# Side chain by side chain: a minibinder for a PAS domain

The starting design is an 87-residue helical minibinder that rests its first and fourth helices against a PAS domain-containing protein. All structures and outcomes here come from computer prediction, not measurement.

Target: MKDTKLRYGTLLQLVENAQDGIVVAEKEDHDTILIYVNPAFEKLTGYNADEILYQDCRFLQGSDTEPDAVKTIRSAIDTAKPVRTILKNYRKDGTSFWNELSVTPFYDEVDQLTYYIGIQKDVTEEVELKNQLEAAQAKIAELEKQLEAGKV

Starting binder: DRKEFRNEMSYLVKRALRPLPPGEAEALAERADPIADEFAASEDREEAARRNDQLVAIAAEGGSGVEPLLARMRRAYEEFLEELDRE

This is the structural model for those sequences.
Amino acid sequence: MKDTKLRYGTLLQLVENAQDGIVVAEKEDHDTILIYVNPAFEKLTGYNADEILYQDCRFLQGSDTEPDAVKTIRSAIDTAKPVRTILKNYRKDGTSFWNELSVTPFYDEVDQLTYYIGIQKDVTEEVELKNQLEAAQAKIAELEKQLEAGKV
Amino acid sequence: DRKEFRNEMSYLVKRALRPLPPGEAEALAERADPIADEFAASEDREEAARRNDQLVAIAAEGGSGVEPLLARMRRAYEEFLEELDRE
Repeated sequence: MKDTKLRYGTLLQLVENAQDGIVVAEKEDHDTILIYVNPAFEKLTGYNADEILYQDCRFLQGSDTEPDAVKTIRSAIDTAKPVRTILKNYRKDGTSFWNELSVTPFYDEVDQLTYYIGIQKDVTEEVELKNQLEAAQAKIAELEKQLEAGKV
Repeated sequence: DRKEFRNEMSYLVKRALRPLPPGEAEALAERADPIADEFAASEDREEAARRNDQLVAIAAEGGSGVEPLLARMRRAYEEFLEELDRE
């Protein structure tokens, strides 16, 4: 945080009251360990902080999670580069949602390590609407092909 | 929450021990876990201080690179004391 006029307590409330999930993690060998989650993350995922802090964050992935998205996130963490991608995650109750995840690294000179800020946005409605649009476009293209073939 | 402090201290100790040979690191981590439990269960500042001193001593076995981790442990200990005072 560079120069700011906001009080420290107000800055904490920005994170605590954000509508998107916010987490801070650190890399430990092959694991990505959560050290902070905000209330929106708890609400989105159904997990309480006390059951997930200081554990690897892969608990959100399931069998349908896209392997390419997982690889992209892993590569960005391993190289300390920012990344934004959409992947399927699973809540504690087993239901799924589409997570637009952004991960931003920052180096902390006091702790002598790179932290990763994760922001999770539930984009399930947007993904479903996009799929509906694509299906409608495909149907129009098929009907146009049928009309052209019937001209003979 | 006392479980969160327990997990944080256990994690920081294990991370400090990482440079050691795996067998030695595991043995020290196994010694630290019950002390982390006792730290989080502490009801007064003197007991918390004794358990924190034990955890710091174990973490220090990790060698010359551990000072940032010890500083994080000190911050966690101070936060635990603040919570203890509120109780």

The binder faces an acidic surface with some exposed hydrophobic side chains. On helix 1, its E4 lies against target D50 and L53, while N7, E8 and Y11 gather around target Y54. Farther along, R15 forms salt bridges with target E26 and E28, and R18 pairs with target E28. From helix 4, R72 reaches target E26 and R75 reaches target D111.

Each mutant below makes its replacements in the binder, starting from the best design so far.

## 1. Y11->F

Following Y11->F, the target is predicted to be bound less well than by the starting design. The tyrosine lies against target E26, I33 and Y54 and hydrogen-bonds to that glutamate. Phenylalanine keeps the ring but lacks the hydroxyl, so the missing bond is a likely cause, though the mutant's position on the target is uncertain. Y11 stays.

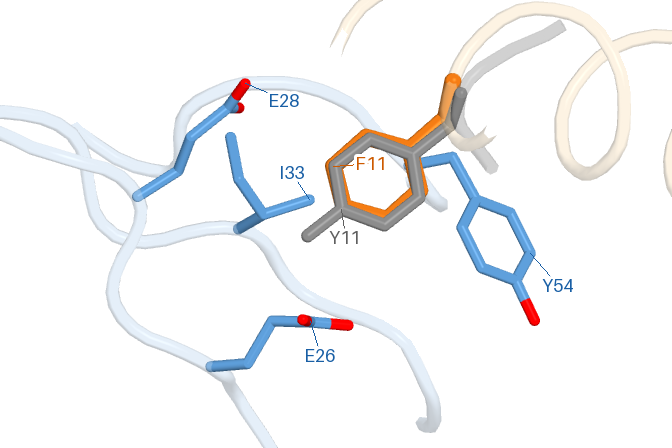
Y11->F beside target E26, E28, I33 and Y54, with the old side chain gray, the new one orange and target residues blue. Each close-up shows one of several predicted models, with close polar atoms joined by dashes; the text goes by what most predictions agree on, which may be fewer bonds.

## 2. N7->R and R18->F

Owing to N7->R and R18->F, the modelled complex weakens sharply. N7 had leaned on target Y54, and R18 had paired with target E28. Phenylalanine cannot supply that salt bridge, but with simultaneous replacements and no reliable new arrangement, neither can be singled out. Both are dropped.

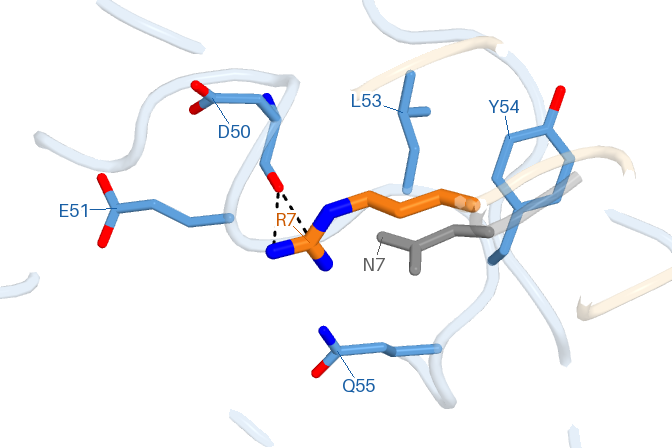
N7->R near target D50, L53, Y54 and Q55.

## 3. R18->F and A76->L

For R18->F with A76->L, predicted affinity is far down, and the binder cannot be placed with confidence. Position 18 again loses its positive charge beside target E28. A76 has no consistent target contact, although a bulkier leucine might disturb helix 4. The starting design remains the best so far.

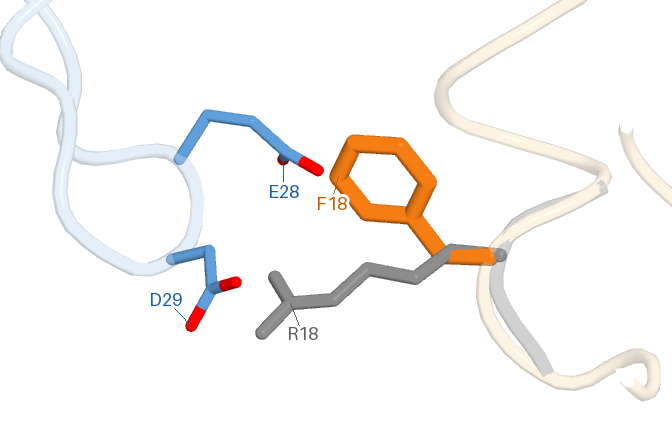
R18->F near target E28 and D29, with the mutant overlaid on the earlier design's pose.

## 4. R50->D

The sequence containing R50->D is expected to bind about as tightly as before. Binder position 50 sits on helix 3, and neither side chain makes lasting contact with the target, which probably explains why even a charge reversal is tolerated. The replacement is not kept.

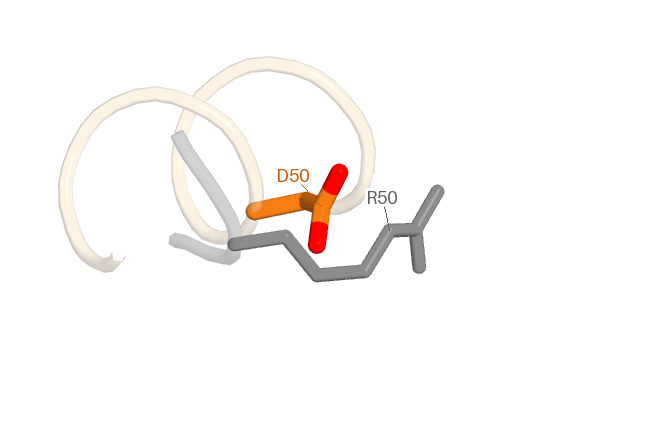
R50->D on the binder, with no target residue close enough to draw.

## 5. K3->S, P34->A and A76->L

The prediction is that K3->S, P34->A and A76->L together weaken binding greatly. K3, on helix 1, only grazes target D50, while P34 on helix 2 and A76 on helix 4 have no regular target partner. These contacts do not explain the loss, and the mutant gives no trustworthy complex to inspect. None of the replacements is retained.

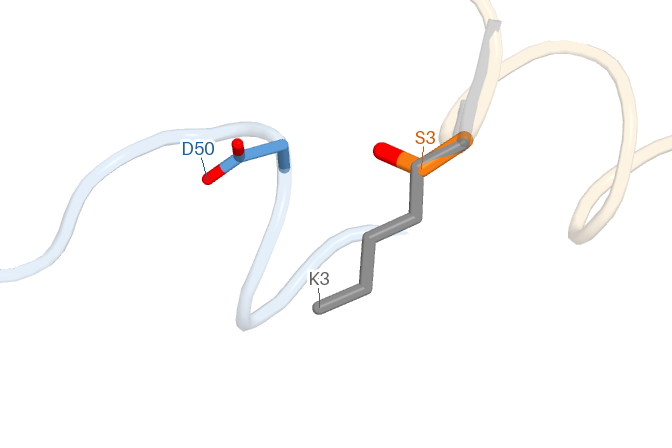
K3->S near target D50, with the mutant overlaid on the earlier design's pose.

## 6. R15->K

With R15->K, the computed association improves. Lysine preserves the salt bridges from helix 1 to target E26 and E28, although both this position and binder R18 stop packing against target E28. Its smaller charged tip may fit the neighbouring acids more comfortably, but no added contact accounts for the gain. This mutant becomes the best design so far.

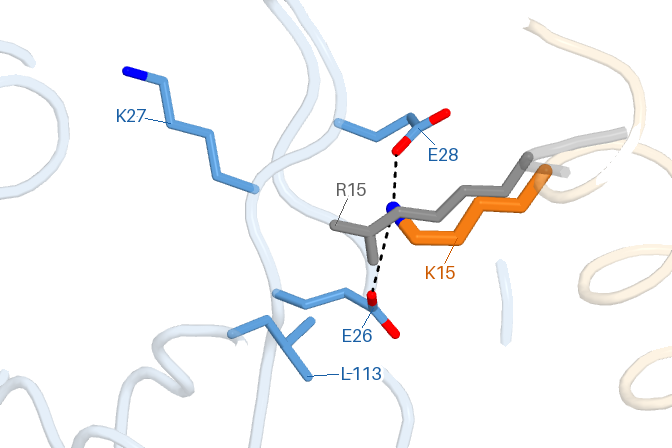
R15->K among target E26, K27, E28 and L113.

## 7. D1->S and R18->K

Following D1->S and R18->K, the target is predicted to be bound better. D1, at the binder's N-terminus, had put a negative charge near target D50, whereas neutral serine just brushes it. K18 keeps the salt bridges that R18 now makes with target E28 and D29, and adds packing against the glutamate. Less repulsion, a better fit or both could be responsible. Both replacements carry forward.

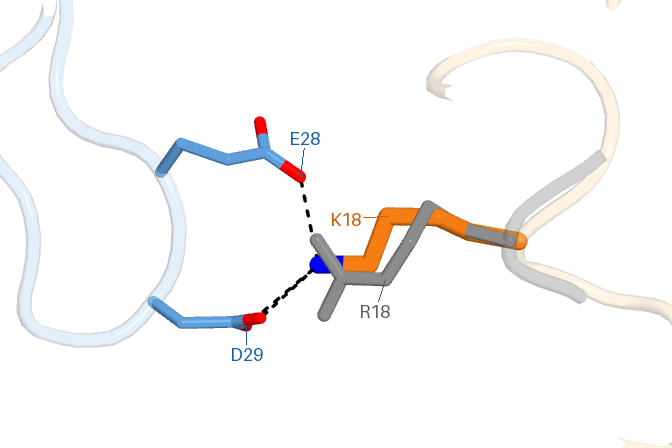
R18->K beside target E28 and D29.

## 8. R72->H

Owing to R72->H, the predicted complex becomes much weaker, and its geometry is unclear. From helix 4, arginine had formed a salt bridge with target E26 while resting against target D111. Histidine is shorter and mostly uncharged at neutral pH, so it probably lacks both the reach and the charge for this job. R72 stays.

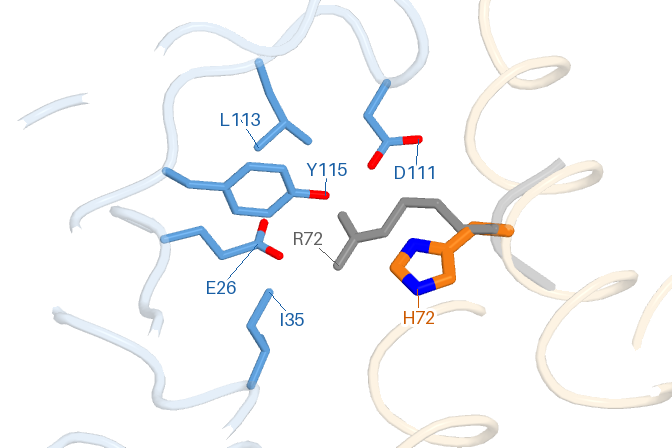
R72->H among target E26, I35, D111, L113 and Y115.

## 9. K18->M

For K18->M, computed affinity is down. Methionine is long and flexible like lysine, but it only skims target E28 and D29, and the salt bridges disappear. Binder Y11 picks up a hydrogen bond to target E28, apparently too little to compensate. Charge seems to matter at position 18, and the lysine remains.

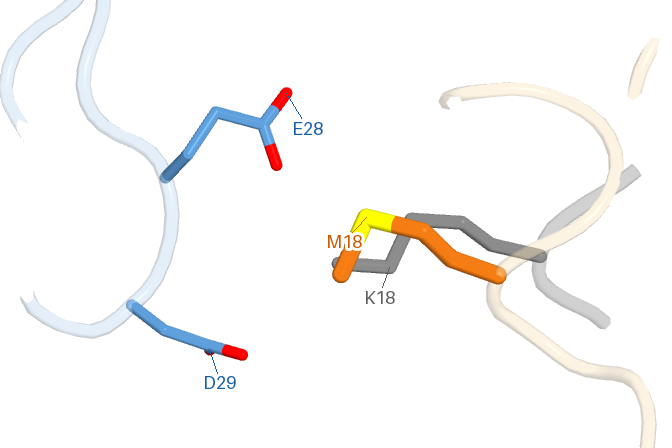
K18->M beside target E28 and D29.

## 10. E4->L

The sequence containing E4->L is modelled to bind with roughly unchanged tightness. In the best design so far, E4 lies against target A49, D50 and L53, and leucine keeps only the aspartate and leucine contacts. Removing an acid near target D50 might help while the reduced packing offsets it. E4 is left in place.

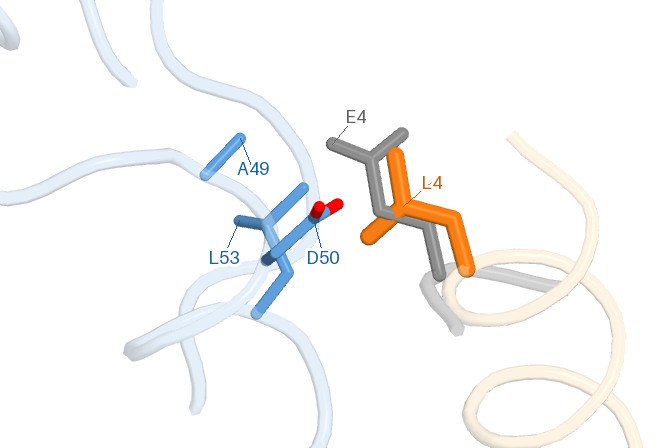
E4->L beside target A49, D50 and L53.

## 11. Y11->N

The expectation is that Y11->N weakens binding severely. Asparagine can form hydrogen bonds, but it is probably too short to reach target E26 as tyrosine does, and it has no ring to cover target I33 and Y54. No dependable bound arrangement emerges. The larger setback than with phenylalanine suggests that the ring matters as well as the hydroxyl. Y11 is kept.

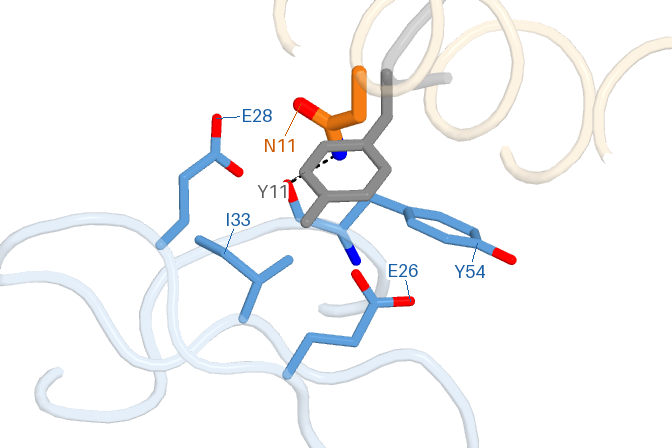
Y11->N beside target E26, E28, I33 and Y54.

## 12. E8->D, K18->E and R75->K

With E8->D, K18->E and R75->K, the modelled association deteriorates badly, leaving the new contacts unknown. Shortening E8 could break its hydrogen bond to target Y54. E18 would offer a negative charge to target E28 and D29, and K75 might not reproduce arginine's salt bridge with target D111. Any of these could contribute, and all are discarded.

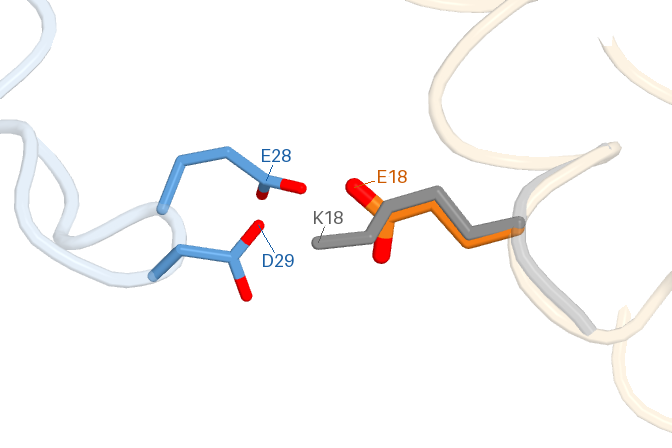
K18->E near target E28 and D29, with the mutant overlaid on the earlier design's pose.

## 13. Y11->F, R72->K and R75->A

Following Y11->F, R72->K and R75->A, the target is expected to be bound far less well. The mutant removes the hydroxyl that bonds to target E26, shortens the basic side chain reaching that same acid, and deletes the charge paired with target D111. These effects may add up, though the binder's placement is too uncertain to check. The best design so far is unchanged.

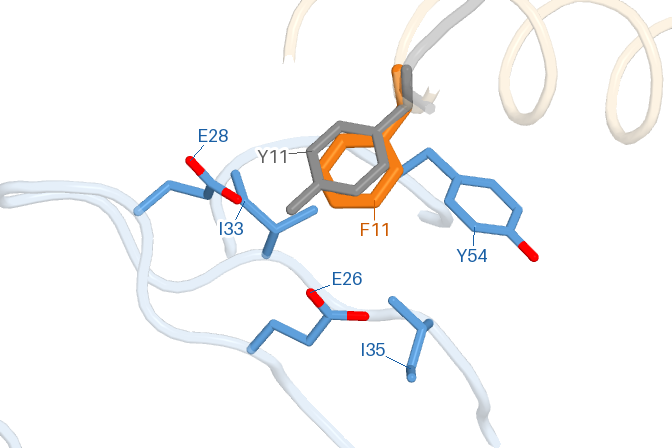
Y11->F among target E26, E28, I33, I35 and Y54.

## 14. K3->P, E4->I and E8->R

Owing to K3->P, E4->I and E8->R, the computed complex strengthens. Isoleucine keeps position 4's contacts with target A49, D50 and L53 and extends them to target Y54. R8 still lies against that tyrosine, though without glutamate's hydrogen bond. P3 touches target D50 more lightly than lysine did, and proline is often comfortable at the start of a helix.

Broader hydrophobic packing and fewer acids facing an acidic target are plausible reasons, but the credit belongs to the set. This is the new best design so far.

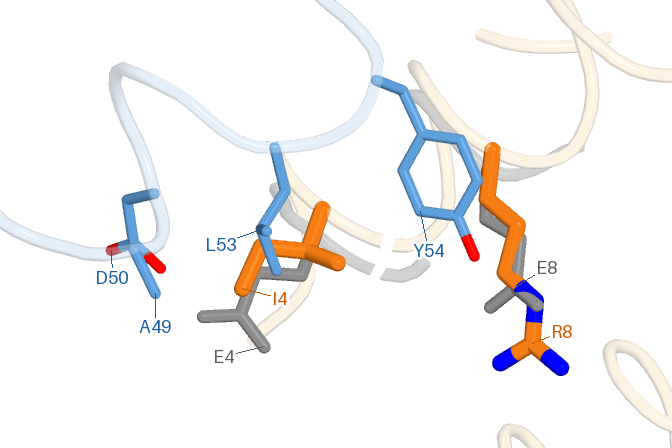
E4->I and E8->R beside target A49, D50, L53 and Y54.

## 15. K15->D

For K15->D, predicted affinity falls steeply. Where lysine made salt bridges with target E26 and E28, aspartate puts a like charge beside them. Binder Y11 gains a hydrogen bond to target E28, but the switch from attraction to repulsion appears to dominate. K15 stays.

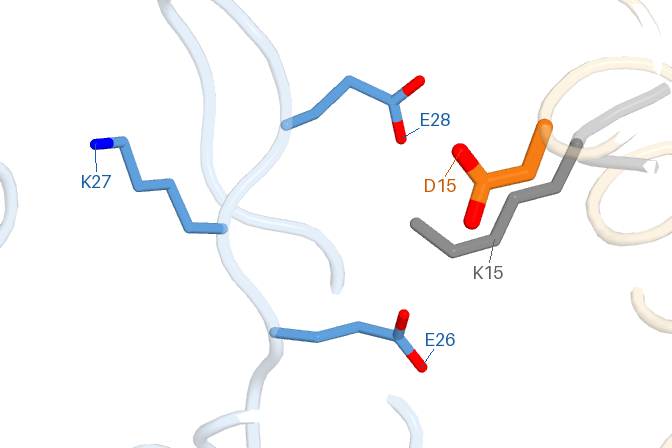
K15->D beside target E26, K27 and E28.

## 16. Y11->E, R72->K and R75->K

The sequence containing Y11->E, R72->K and R75->K is predicted to bind much more loosely, with no clear docking position. Glutamate removes the ring from target I33 and Y54 and would bring a negative charge toward target E26. The lysines conserve charge but may reach target E26 and D111 less well. Their separate effects are unknown, and the whole set is dropped.

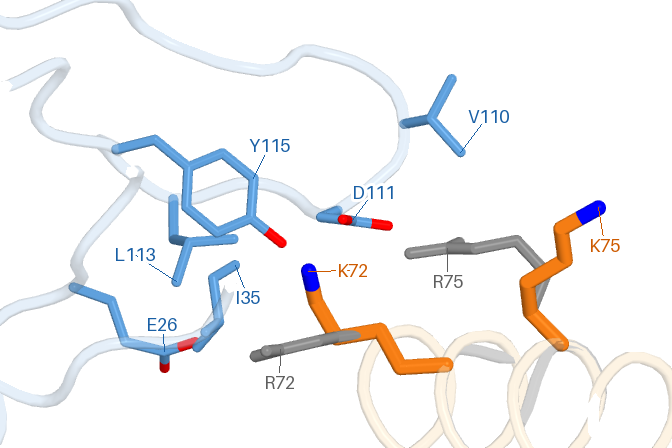
R72->K and R75->K near target E26, V110, D111 and L113, with the mutant overlaid on the earlier design's pose.

## 17. N7->H and R8->E

The prediction is that N7->H and R8->E leave binding about the same. N7 by now only brushes target D50, L53, Y54 and Q55, whereas histidine settles against the tyrosine. E8 restores the hydrogen bond to target Y54 but also brings back a negative charge. The effects may cancel, or each may be small. N7 and R8 remain.

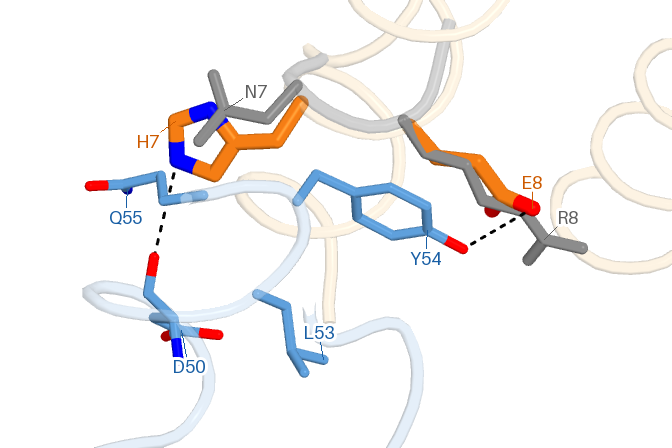
N7->H and R8->E beside target D50, L53, Y54 and Q55.

## The best design and what this target wants

Mutant 14 is the best overall. It carries D1->S, K3->P, E4->I, E8->R, R15->K and R18->K, and is predicted to bind far better than the starting design, with a confidently modelled interface.

Final binder: SRPIFRNRMSYLVKKALKPLPPGEAEALAERADPIADEFAASEDREEAARRNDQLVAIAAEGGSGVEPLLARMRRAYEEFLEELDRE

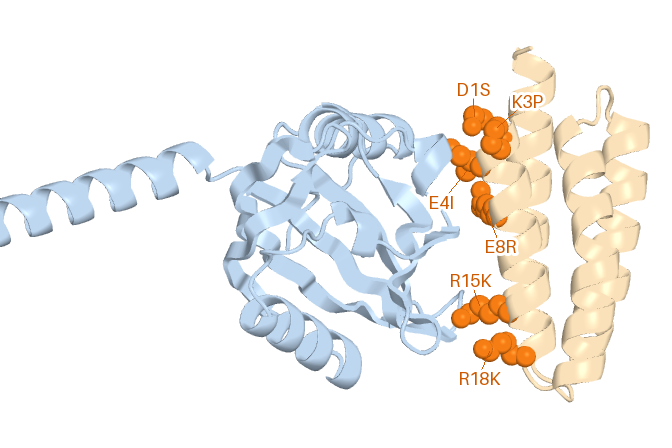
The whole final complex, with the target pale blue, the binder pale orange and side chains that differ from the start as orange spheres.

The predictions favor positive charge opposite the target's acids. On helix 1, K15 pairs with target E26 and E28, and K18 with target E28 and D29. Lysine outperforms arginine at position 15, while at 18 that swap appears only alongside D1->S. On helix 4, R72 pairs with target E26 and R75 with target D111, though position 75 is never varied alone.

They also favor tyrosine at binder position 11, with a ring for target I33 and Y54 and a hydroxyl for target E26. Near the N-terminus, the preferred combination includes a neutral S1 that hydrogen-bonds to target D50, a hydrophobic I4 spanning target A49, D50, L53 and Y54, and R8 against target Y54. Binder positions 4, 7 and 8 seem to allow some variety.

The changes to avoid are an acid at binder position 15, loss of positive charge at 18, histidine at 72, and giving up either the ring or the hydroxyl of Y11.